A nanobody against a gammaproteobacterial ATPase

The surface this nanobody covers on its target, an ATPase from Gammaproteobacteria, consists of one face of a helix, the loop that follows it, and a second loop nearby. The nanobody meets it with its three CDR loops and part of its framework. All structures and binding outcomes described here come from computation, and none has been measured.

Target sequence: MNNVMLDIETVGSGSNAAIVSIGAVFFDPLNGKLGDTFYAVINLKSAAYYGEIDAGTVMWWMKQSEEARAVFNDDKAVSLKDALTEFTTFMAKVPEFKNRYVWGNGCTFDNVIVGNAFKKARISQPWPYSGDRDVRTIVDLGRNILGTDPKYTMKREGVAHNALDDAIHQAKYVSEIYSQLKQPFVEVKA

Starting nanobody: QVQLQESGGGLVQAGGSLRLSCAASGSIDSDSVMGWYRQAPGKEREFVATISSKGTTFYADSVKGRFTISRDNAKNTVYLQMNSLKPEDTAVYYCAVISPIITESGELITYWGQGTQVTVSS

Predicted structure:
Amino acid sequence: MNNVMLDIETVGSGSNAAIVSIGAVFFDPLNGKLGDTFYAVINLKSAAYYGEIDAGTVMWWMKQSEEARAVFNDDKAVSLKDALTEFTTFMAKVPEFKNRYVWGNGCTFDNVIVGNAFKKARISQPWPYSGDRDVRTIVDLGRNILGTDPKYTMKREGVAHNALDDAIHQAKYVSEIYSQLKQPFVEVKA
Amino acid sequence: QVQLQESGGGLVQAGGSLRLSCAASGSIDSDSVMGWYRQAPGKEREFVATISSKGTTFYADSVKGRFTISRDNAKNTVYLQMNSLKPEDTAVYYCAVISPIITESGELITYWGQGTQVTVSS
Repeated sequence: MNNVMLDIETVGSGSNAAIVSIGAVFFDPLNGKLGDTFYAVINLKSAAYYGEIDAGTVMWWMKQSEEARAVFNDDKAVSLKDALTEFTTFMAKVPEFKNRYVWGNGCTFDNVIVGNAFKKARISQPWPYSGDRDVRTIVDLGRNILGTDPKYTMKREGVAHNALDDAIHQAKYVSEIYSQLKQPFVEVKA
Repeated sequence: QVQLQESGGGLVQAGGSLRLSCAASGSIDSDSVMGWYRQAPGKEREFVATISSKGTTFYADSVKGRFTISRDNAKNTVYLQMNSLKPEDTAVYYCAVISPIITESGELITYWGQGTQVTVSS
């Protein structure tokens, strides 16, 4: 199992956005199995030291549920550097660096922002650039080729805008689209 | 630049115990991740356990409750205590040190040991 679905929550909107939580789950899109999970909350002071805060995003958070905003009051919050070091330890469950795949929704958001956070913390990114995968491309294939949209039709569990719960939801609907794409390539004997 | 030397492998009966150690020579970054991996004949190398510089651990499900990873930062040494060994644990065990240092290529540098054989007889 070498695919990781990554989801982040930020208080910014650009490529250098301040990260307040990282959620991740190992999954196998070919069989739909979920593996180990990762969840880290980053204290806002540390997040703001390494990344940019955007007023529009802050105002958006003020409109969210109390459950979604609980990330800002989590007493388990750590520094960005500690969260990234622990994420590296999590990614090391895949022995070979070149075989690590990280999915973002889209990867130009999650993967780029986390990658920039690694650079700012002066820590090497624990997956190769060739390992980036994009949820949005798979959703587009589902919609346009299969006529299916499990992103919206599949029951969401957990807390909306929680990075781990969102990552789990994304892994499930990507795997569902993979399952349906596999059917044209399965030989059926009478 | 970093060299890893595993020791403590061998032949043991099922239900027995072994303790693997791996000393890193040379300079390793204080934030390096250390781990143990294994490879059975005809199989791909698989994860066993990792430990961060702050002592956070992860274990493969197949070894949880039986294996314990630990490290001595002063000696740059990682340990794997293996209890209640099963024939399925038979493999070459590799230690690894994952450097957090940014390289010009952007590649993450992992240093691998040469491996030590663990054989669990029934």

Residues are numbered sequentially along each chain, not by an antibody scheme. Each mutant carries one swap in the nanobody and is compared with the reference, the best design up to that point.

The first mutant changes Ile102 to Phe in CDR3, where the isoleucine lies against the target's Arg122, Ile123 and Ser124. Predicted binding is essentially unchanged, and the reference stays. The ring keeps target Arg122 and Ile123 and trades Ser124 for Lys119, while the nanobody's Ile101 and Thr103 gain backbone hydrogen bonds to that serine. The site seems to have room for a larger nonpolar group without rewarding it.

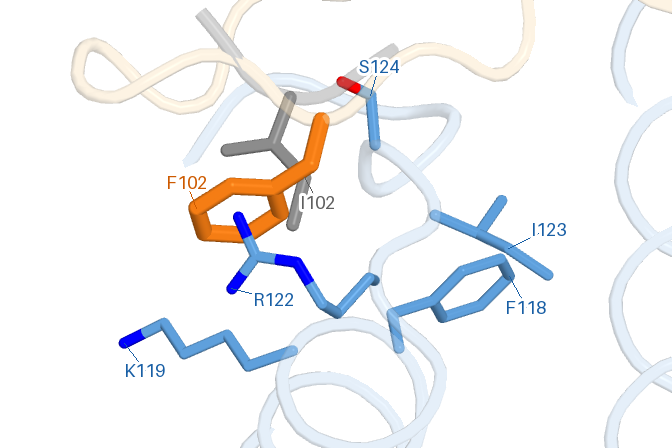
Ile102 to Phe near target Lys119, Arg122, Ile123 and Ser124, with the old side chain in gray, the new one in orange and target residues in blue. Dashes in these pictures mark polar contacts in a single prediction; the discussion ignores those that don't recur across predictions.

Ile102 to Ser puts a small polar residue on the same patch. This mutant underperforms badly in silico. Ser102 and its neighbor Ile101 make backbone hydrogen bonds to the target's Ser124, but the packing against Arg122 and Ile123 is gone. Those bonds probably cannot make up for the lost nonpolar contact.

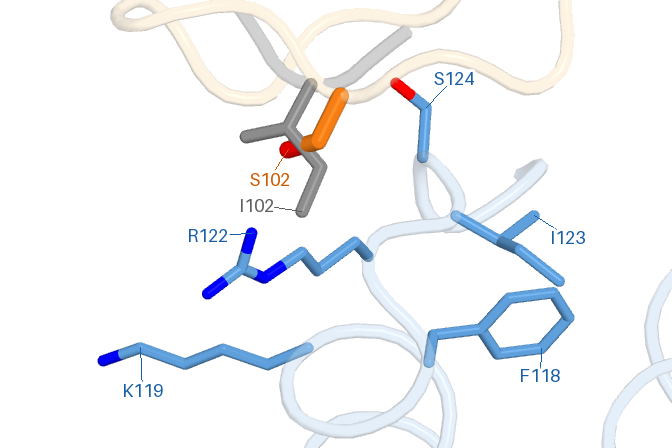
Ile102 to Ser beside target Arg122, Ile123 and Ser124.

Ile102 to Val shortens that side chain by one carbon. The swap is predicted to impair binding, though less than serine does. Valine still reaches the target's Arg122 and Ile123 but not Ser124, which suggests that the position needs size as well as nonpolar character.

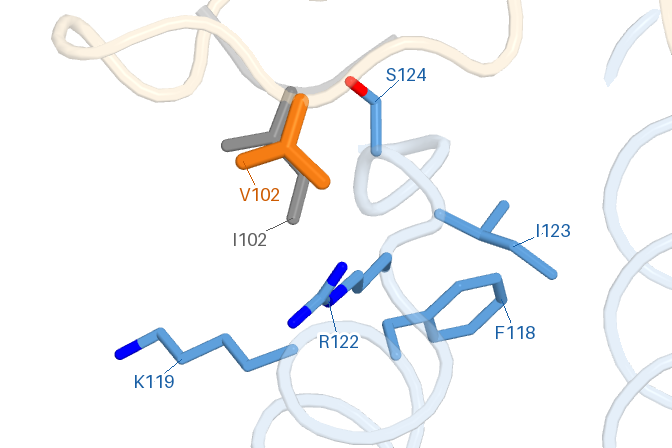
Ile102 to Val beside target Arg122, Ile123 and Ser124.

In CDR2, Thr50 only grazes the target's Thr89 and Ala92. Changing Thr50 to Arg is predicted to impair binding severely. No reliable bound arrangement emerges, so there are no new contacts to read. A long, charged side chain may simply not fit this close to the helix.

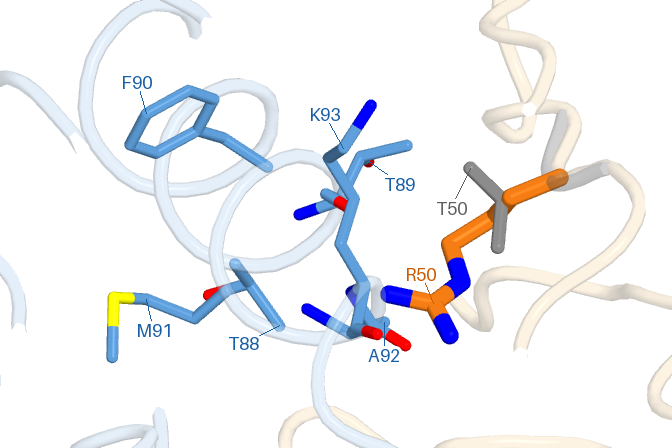
Thr50 to Arg, overlaid on the earlier design's pose, near target Thr89, Ala92 and Lys93.

The next swap is Ser52 to Leu, at a CDR2 residue that hydrogen-bonds to the target's Glu86 and rests on Thr89. The mutant underperforms in silico. Leucine touches target Thr85 instead, and the nanobody's Thr56 lets go of Glu86, while Lys54 stops packing against target Asp82. Contacts form elsewhere, including nanobody Phe58 with Glu86, but the extra bulk appears to unsettle CDR2's polar fit to this acidic stretch.

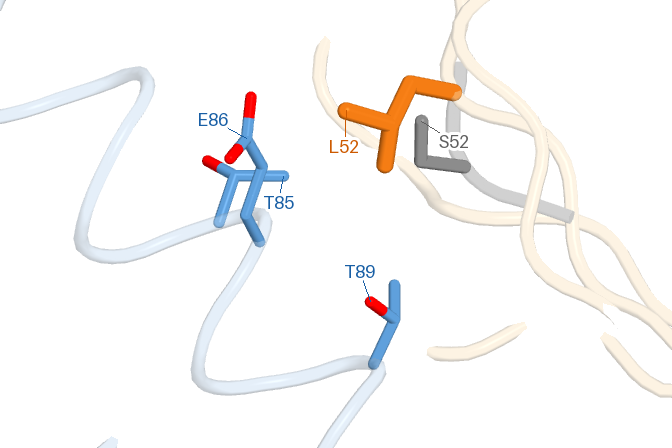
Ser52 to Leu beside target Thr85, Glu86 and Thr89.

Glu107 in CDR3 leans on the target's Phe97, and Glu107 to Asp keeps its charge on a shorter side chain. This is predicted to improve binding, and the mutant becomes the reference. Aspartate still touches Phe97, while the nanobody's Lys54 and Leu108 lose packing against target Asp82 and Pro126, respectively. The contacts do not explain the gain.

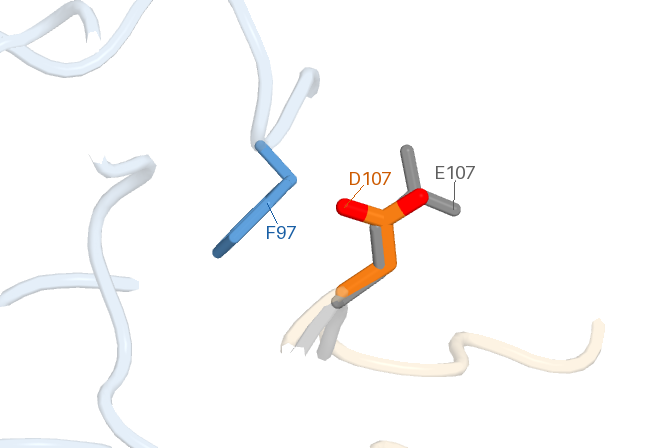
Glu107 to Asp beside target Phe97.

Val33 in CDR1 sits on the target's Thr89. With Val33 changed to Leu, the design falls far below the reference in silico, and its placement on the target becomes uncertain. One possible reason is that the longer side chain holds the nanobody away from the helix.

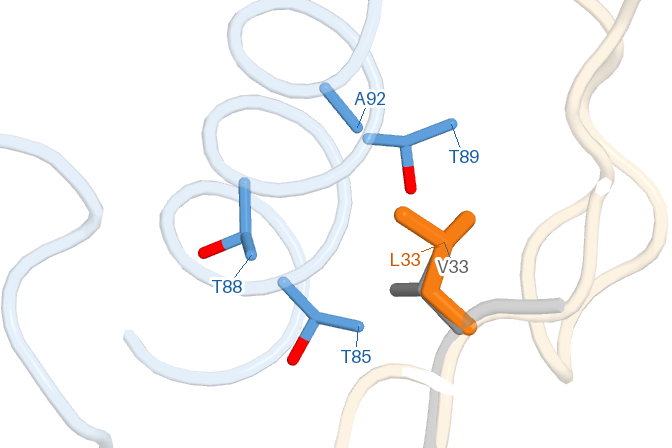
Val33 to Leu near target Thr85, Thr88, Thr89 and Ala92.

Leu108 to Gln replaces a CDR3 residue that, in the current reference, rests only on the target's Phe97. The mutant outperforms in silico and takes over as the reference, with Asp107 retained. Glutamine packs against target Phe97, Ser124 and Pro126 and hydrogen-bonds to Arg100 and Ser124. The nanobody's Ser99 also gains a backbone hydrogen bond to Ser124, and its Thr50 and Ile98 settle against target Ala92. The amide probably helps by satisfying polar partners that leucine cannot.

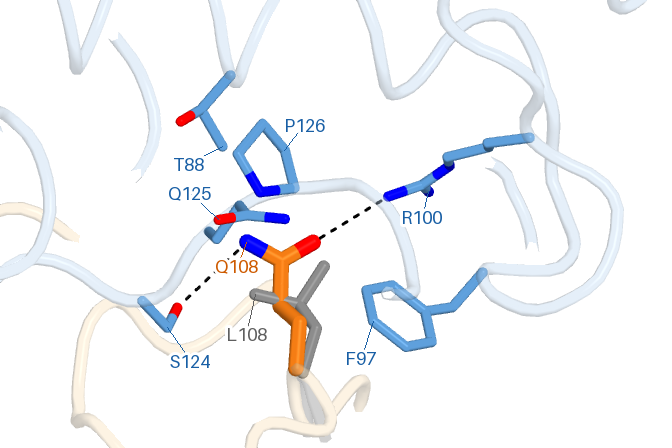
Leu108 to Gln among target Phe97, Arg100, Ser124 and Pro126.

Thr50 now hydrogen-bonds to the backbone of the target's Thr89 and touches Ala92. Thr50 to Ser, which removes a methyl group, is predicted to improve binding and joins Asp107 and Gln108 in the new reference. Serine keeps the hydrogen bond and gives up Ala92, which the nanobody's Phe47 now contacts. Nanobody Val33 reaches target Thr88, and Tyr59 gains a backbone hydrogen bond to target Lys93, although Pro100 loses one to target Ser124. A smaller residue seems to let this face sit closer to the helix, consistent with the arginine result.

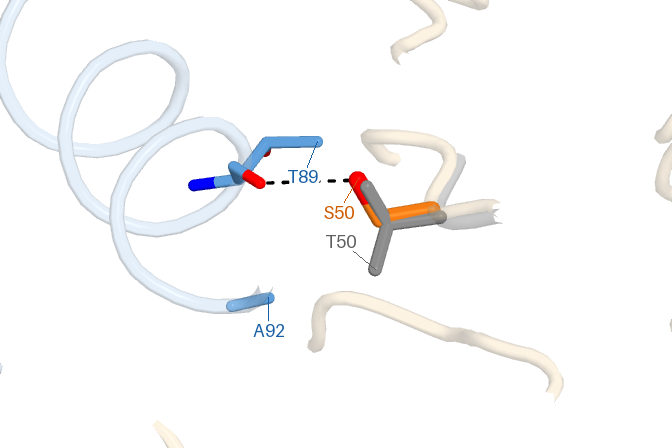
Thr50 to Ser beside target Thr89 and Ala92.

Gln108 to Leu restores the original residue where glutamine bonds to the target's Arg100 and Ser124 and packs against Phe97 and Pro126. In silico, the mutant underperforms by a wide margin. Leucine touches Phe97 and Ser124 but makes neither hydrogen bond, and the nanobody's Ser99 and Ile102 also lose contact with Ser124. This supports the idea that the amide anchors CDR3.

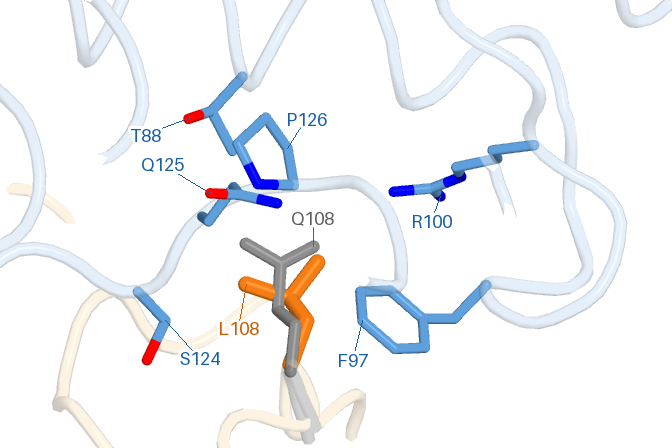
Gln108 to Leu among target Phe97, Arg100, Ser124 and Pro126.

Asp107 to Gln removes the charge from the residue lying against the target's Phe97. Predicted binding holds level, so aspartate stays. Glutamine touches the same ring, and nanobody Gln108 loses its packing on target Ser124. A negative charge is apparently not required here.

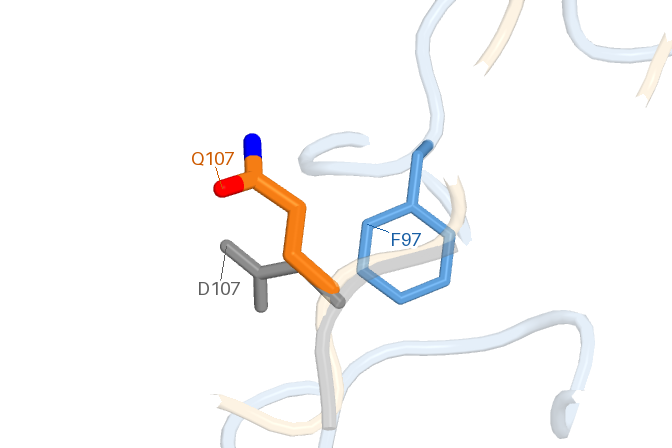
Asp107 to Gln beside target Phe97.

Phe58 in CDR2 covers the target's Thr89 and Phe90. Swapping Phe58 to Leu is predicted to impair binding sharply. Leucine keeps Thr89 and touches target Lys93 but no longer meets Phe90. The nanobody's Val33, Phe47 and Ser50 lose their respective links to target Thr88, Ala92 and the Thr89 backbone. The broad aromatic ring likely helps seat this whole face on the helix.

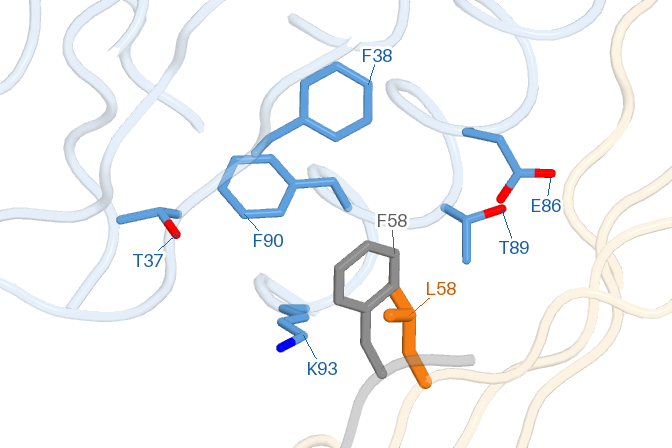
Phe58 to Leu near target Thr89, Phe90 and Lys93.

Ile98 to Leu moves the branch point of a CDR3 side chain that rests on the target's Ala92. The mutant ties with the reference in silico and is not kept. Leucine maintains the contact, so either shape seems adequate. The nanobody's Ser99 and Gln108 lose hydrogen bonds to target Ser124 without evident cost, suggesting that these particular bonds are dispensable.

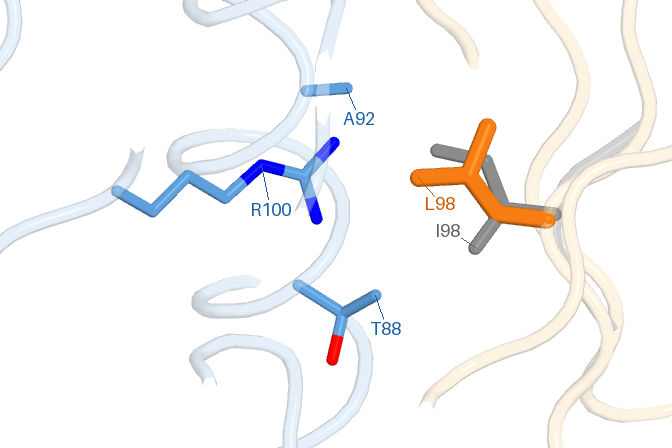
Ile98 to Leu near target Thr88, Ala92 and Arg100.

Ile102 to Met brings a flexible side chain to the position touching the target's Arg122, Ile123 and Ser124. There is no clear change in predicted binding, and isoleucine remains. Like phenylalanine, methionine contacts target Lys119, Arg122 and Ile123. Nonpolar residues at least as large as isoleucine appear to serve about equally well.

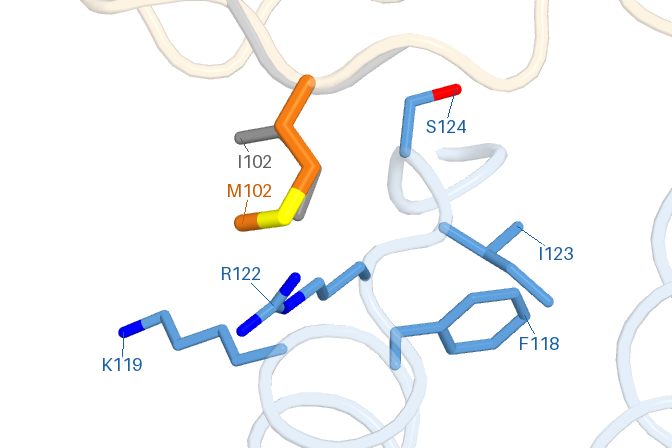
Ile102 to Met beside target Lys119, Arg122, Ile123 and Ser124.

Thr56 in CDR2 lies against the target's Glu86, without a hydrogen bond in the current reference. Thr56 to Ile is neutral in silico and is set aside. Isoleucine makes the same contact, so the hydroxyl probably contributes little in this background.

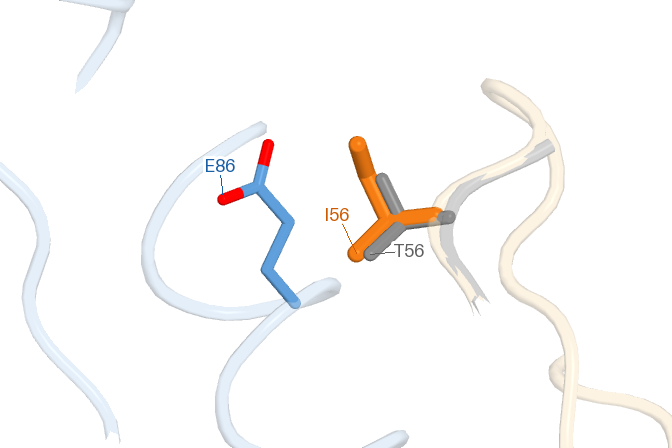
Thr56 to Ile beside target Glu86.

Val33 to Leu is tried again, now with Ser50 and Gln108 present and the valine touching the target's Thr88 as well as Thr89. The swap is again predicted to impair binding heavily. Leucine keeps only Thr89, the nanobody's Ser50 and Ser52 lose their contacts with that threonine, and Phe47 leaves target Ala92. The pattern fits a side chain too long for the space, prying its neighbors off the helix.

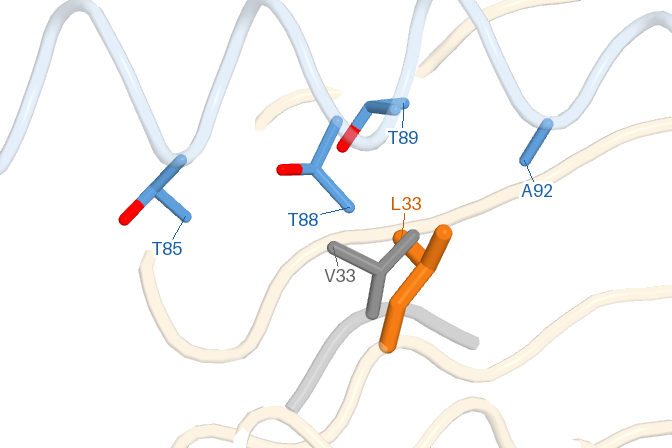
Val33 to Leu against target Thr85, Thr88, Thr89 and Ala92.

Ile101 to Thr alters a CDR3 residue that only brushes the target's Ser124. The mutant matches the reference in silico and does not replace it. Threonine is just as marginal a contact, which is probably why the change in polarity matters so little.

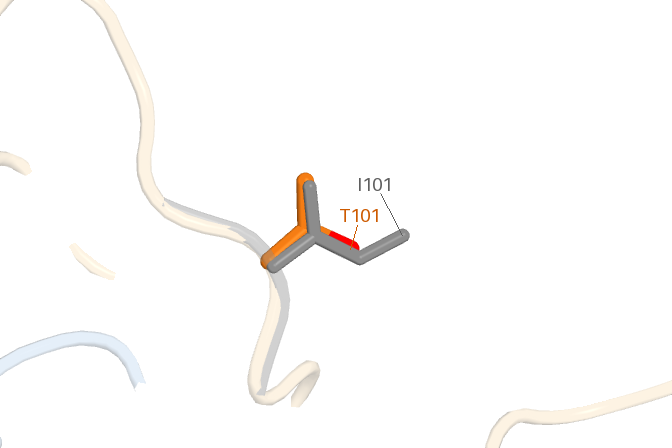
Ile101 to Thr, with no target residue close enough to be drawn.

Asp107 to Phe places an aromatic ring where aspartate meets the target's Phe97. Predicted binding stays about the same, and aspartate is retained. The new ring touches Phe97, while nanobody Gln108 loses its packing on target Ser124. Since aspartate, glutamine and phenylalanine fare alike, the position seems permissive, and the earlier advantage over glutamate remains unexplained.

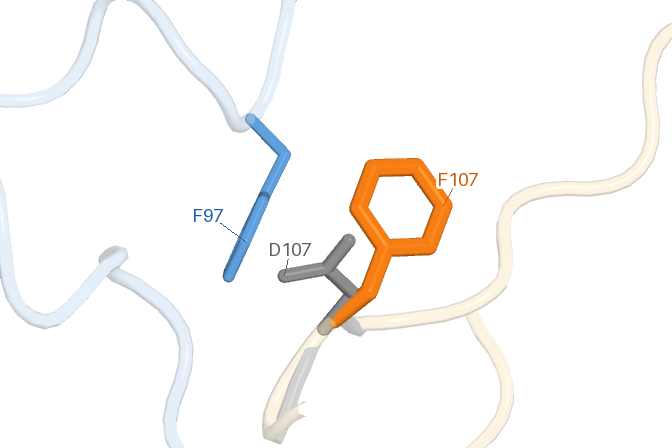
Asp107 to Phe beside target Phe97.

The best design overall carries Thr50 to Ser, Glu107 to Asp and Leu108 to Gln. It far outperforms the starting nanobody in silico, and its interface is modelled with confidence.

Final nanobody: QVQLQESGGGLVQAGGSLRLSCAASGSIDSDSVMGWYRQAPGKEREFVASISSKGTTFYADSVKGRFTISRDNAKNTVYLQMNSLKPEDTAVYYCAVISPIITESGDQITYWGQGTQVTVSS

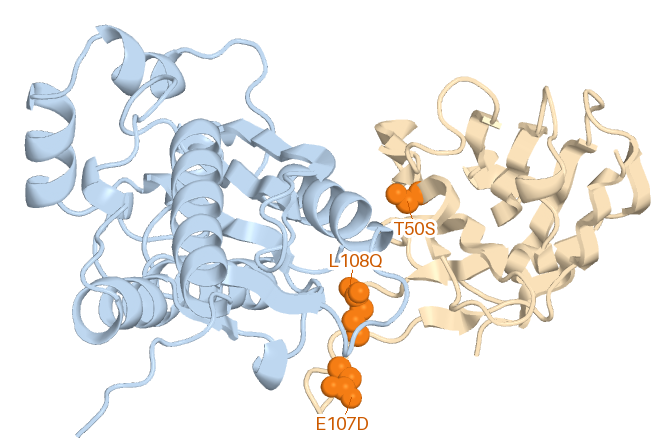
The whole final complex, with the target in pale blue, the nanobody in pale orange and the side chains that differ from the start as orange spheres.

Along the target's helix, the predictions favor a close fit around Thr89. On the nanobody, that means a compact valine at 33, a small hydroxyl-bearing residue at 50, serine at 52, and an aromatic ring at 58 to cover target Phe90. Nanobody Asp31 and Lys54 form modelled salt bridges with target Lys81 and Asp82, and framework Tyr37 and Phe47 lie against the region from target Ala92 to Pro95, but none of these four was varied.

In CDR3, the predictions favor glutamine at 108, within hydrogen-bonding reach of the target's Arg100 and Ser124, and a nonpolar side chain no smaller than isoleucine at 102, against target Arg122 and Ile123. Nanobody positions 56, 98 and 101 tolerate the alternatives tried, as does 107, apart from the original glutamate. The predictions argue against added bulk at 33, 50 or 52, leucine at 58 or 108, and a small residue at 102.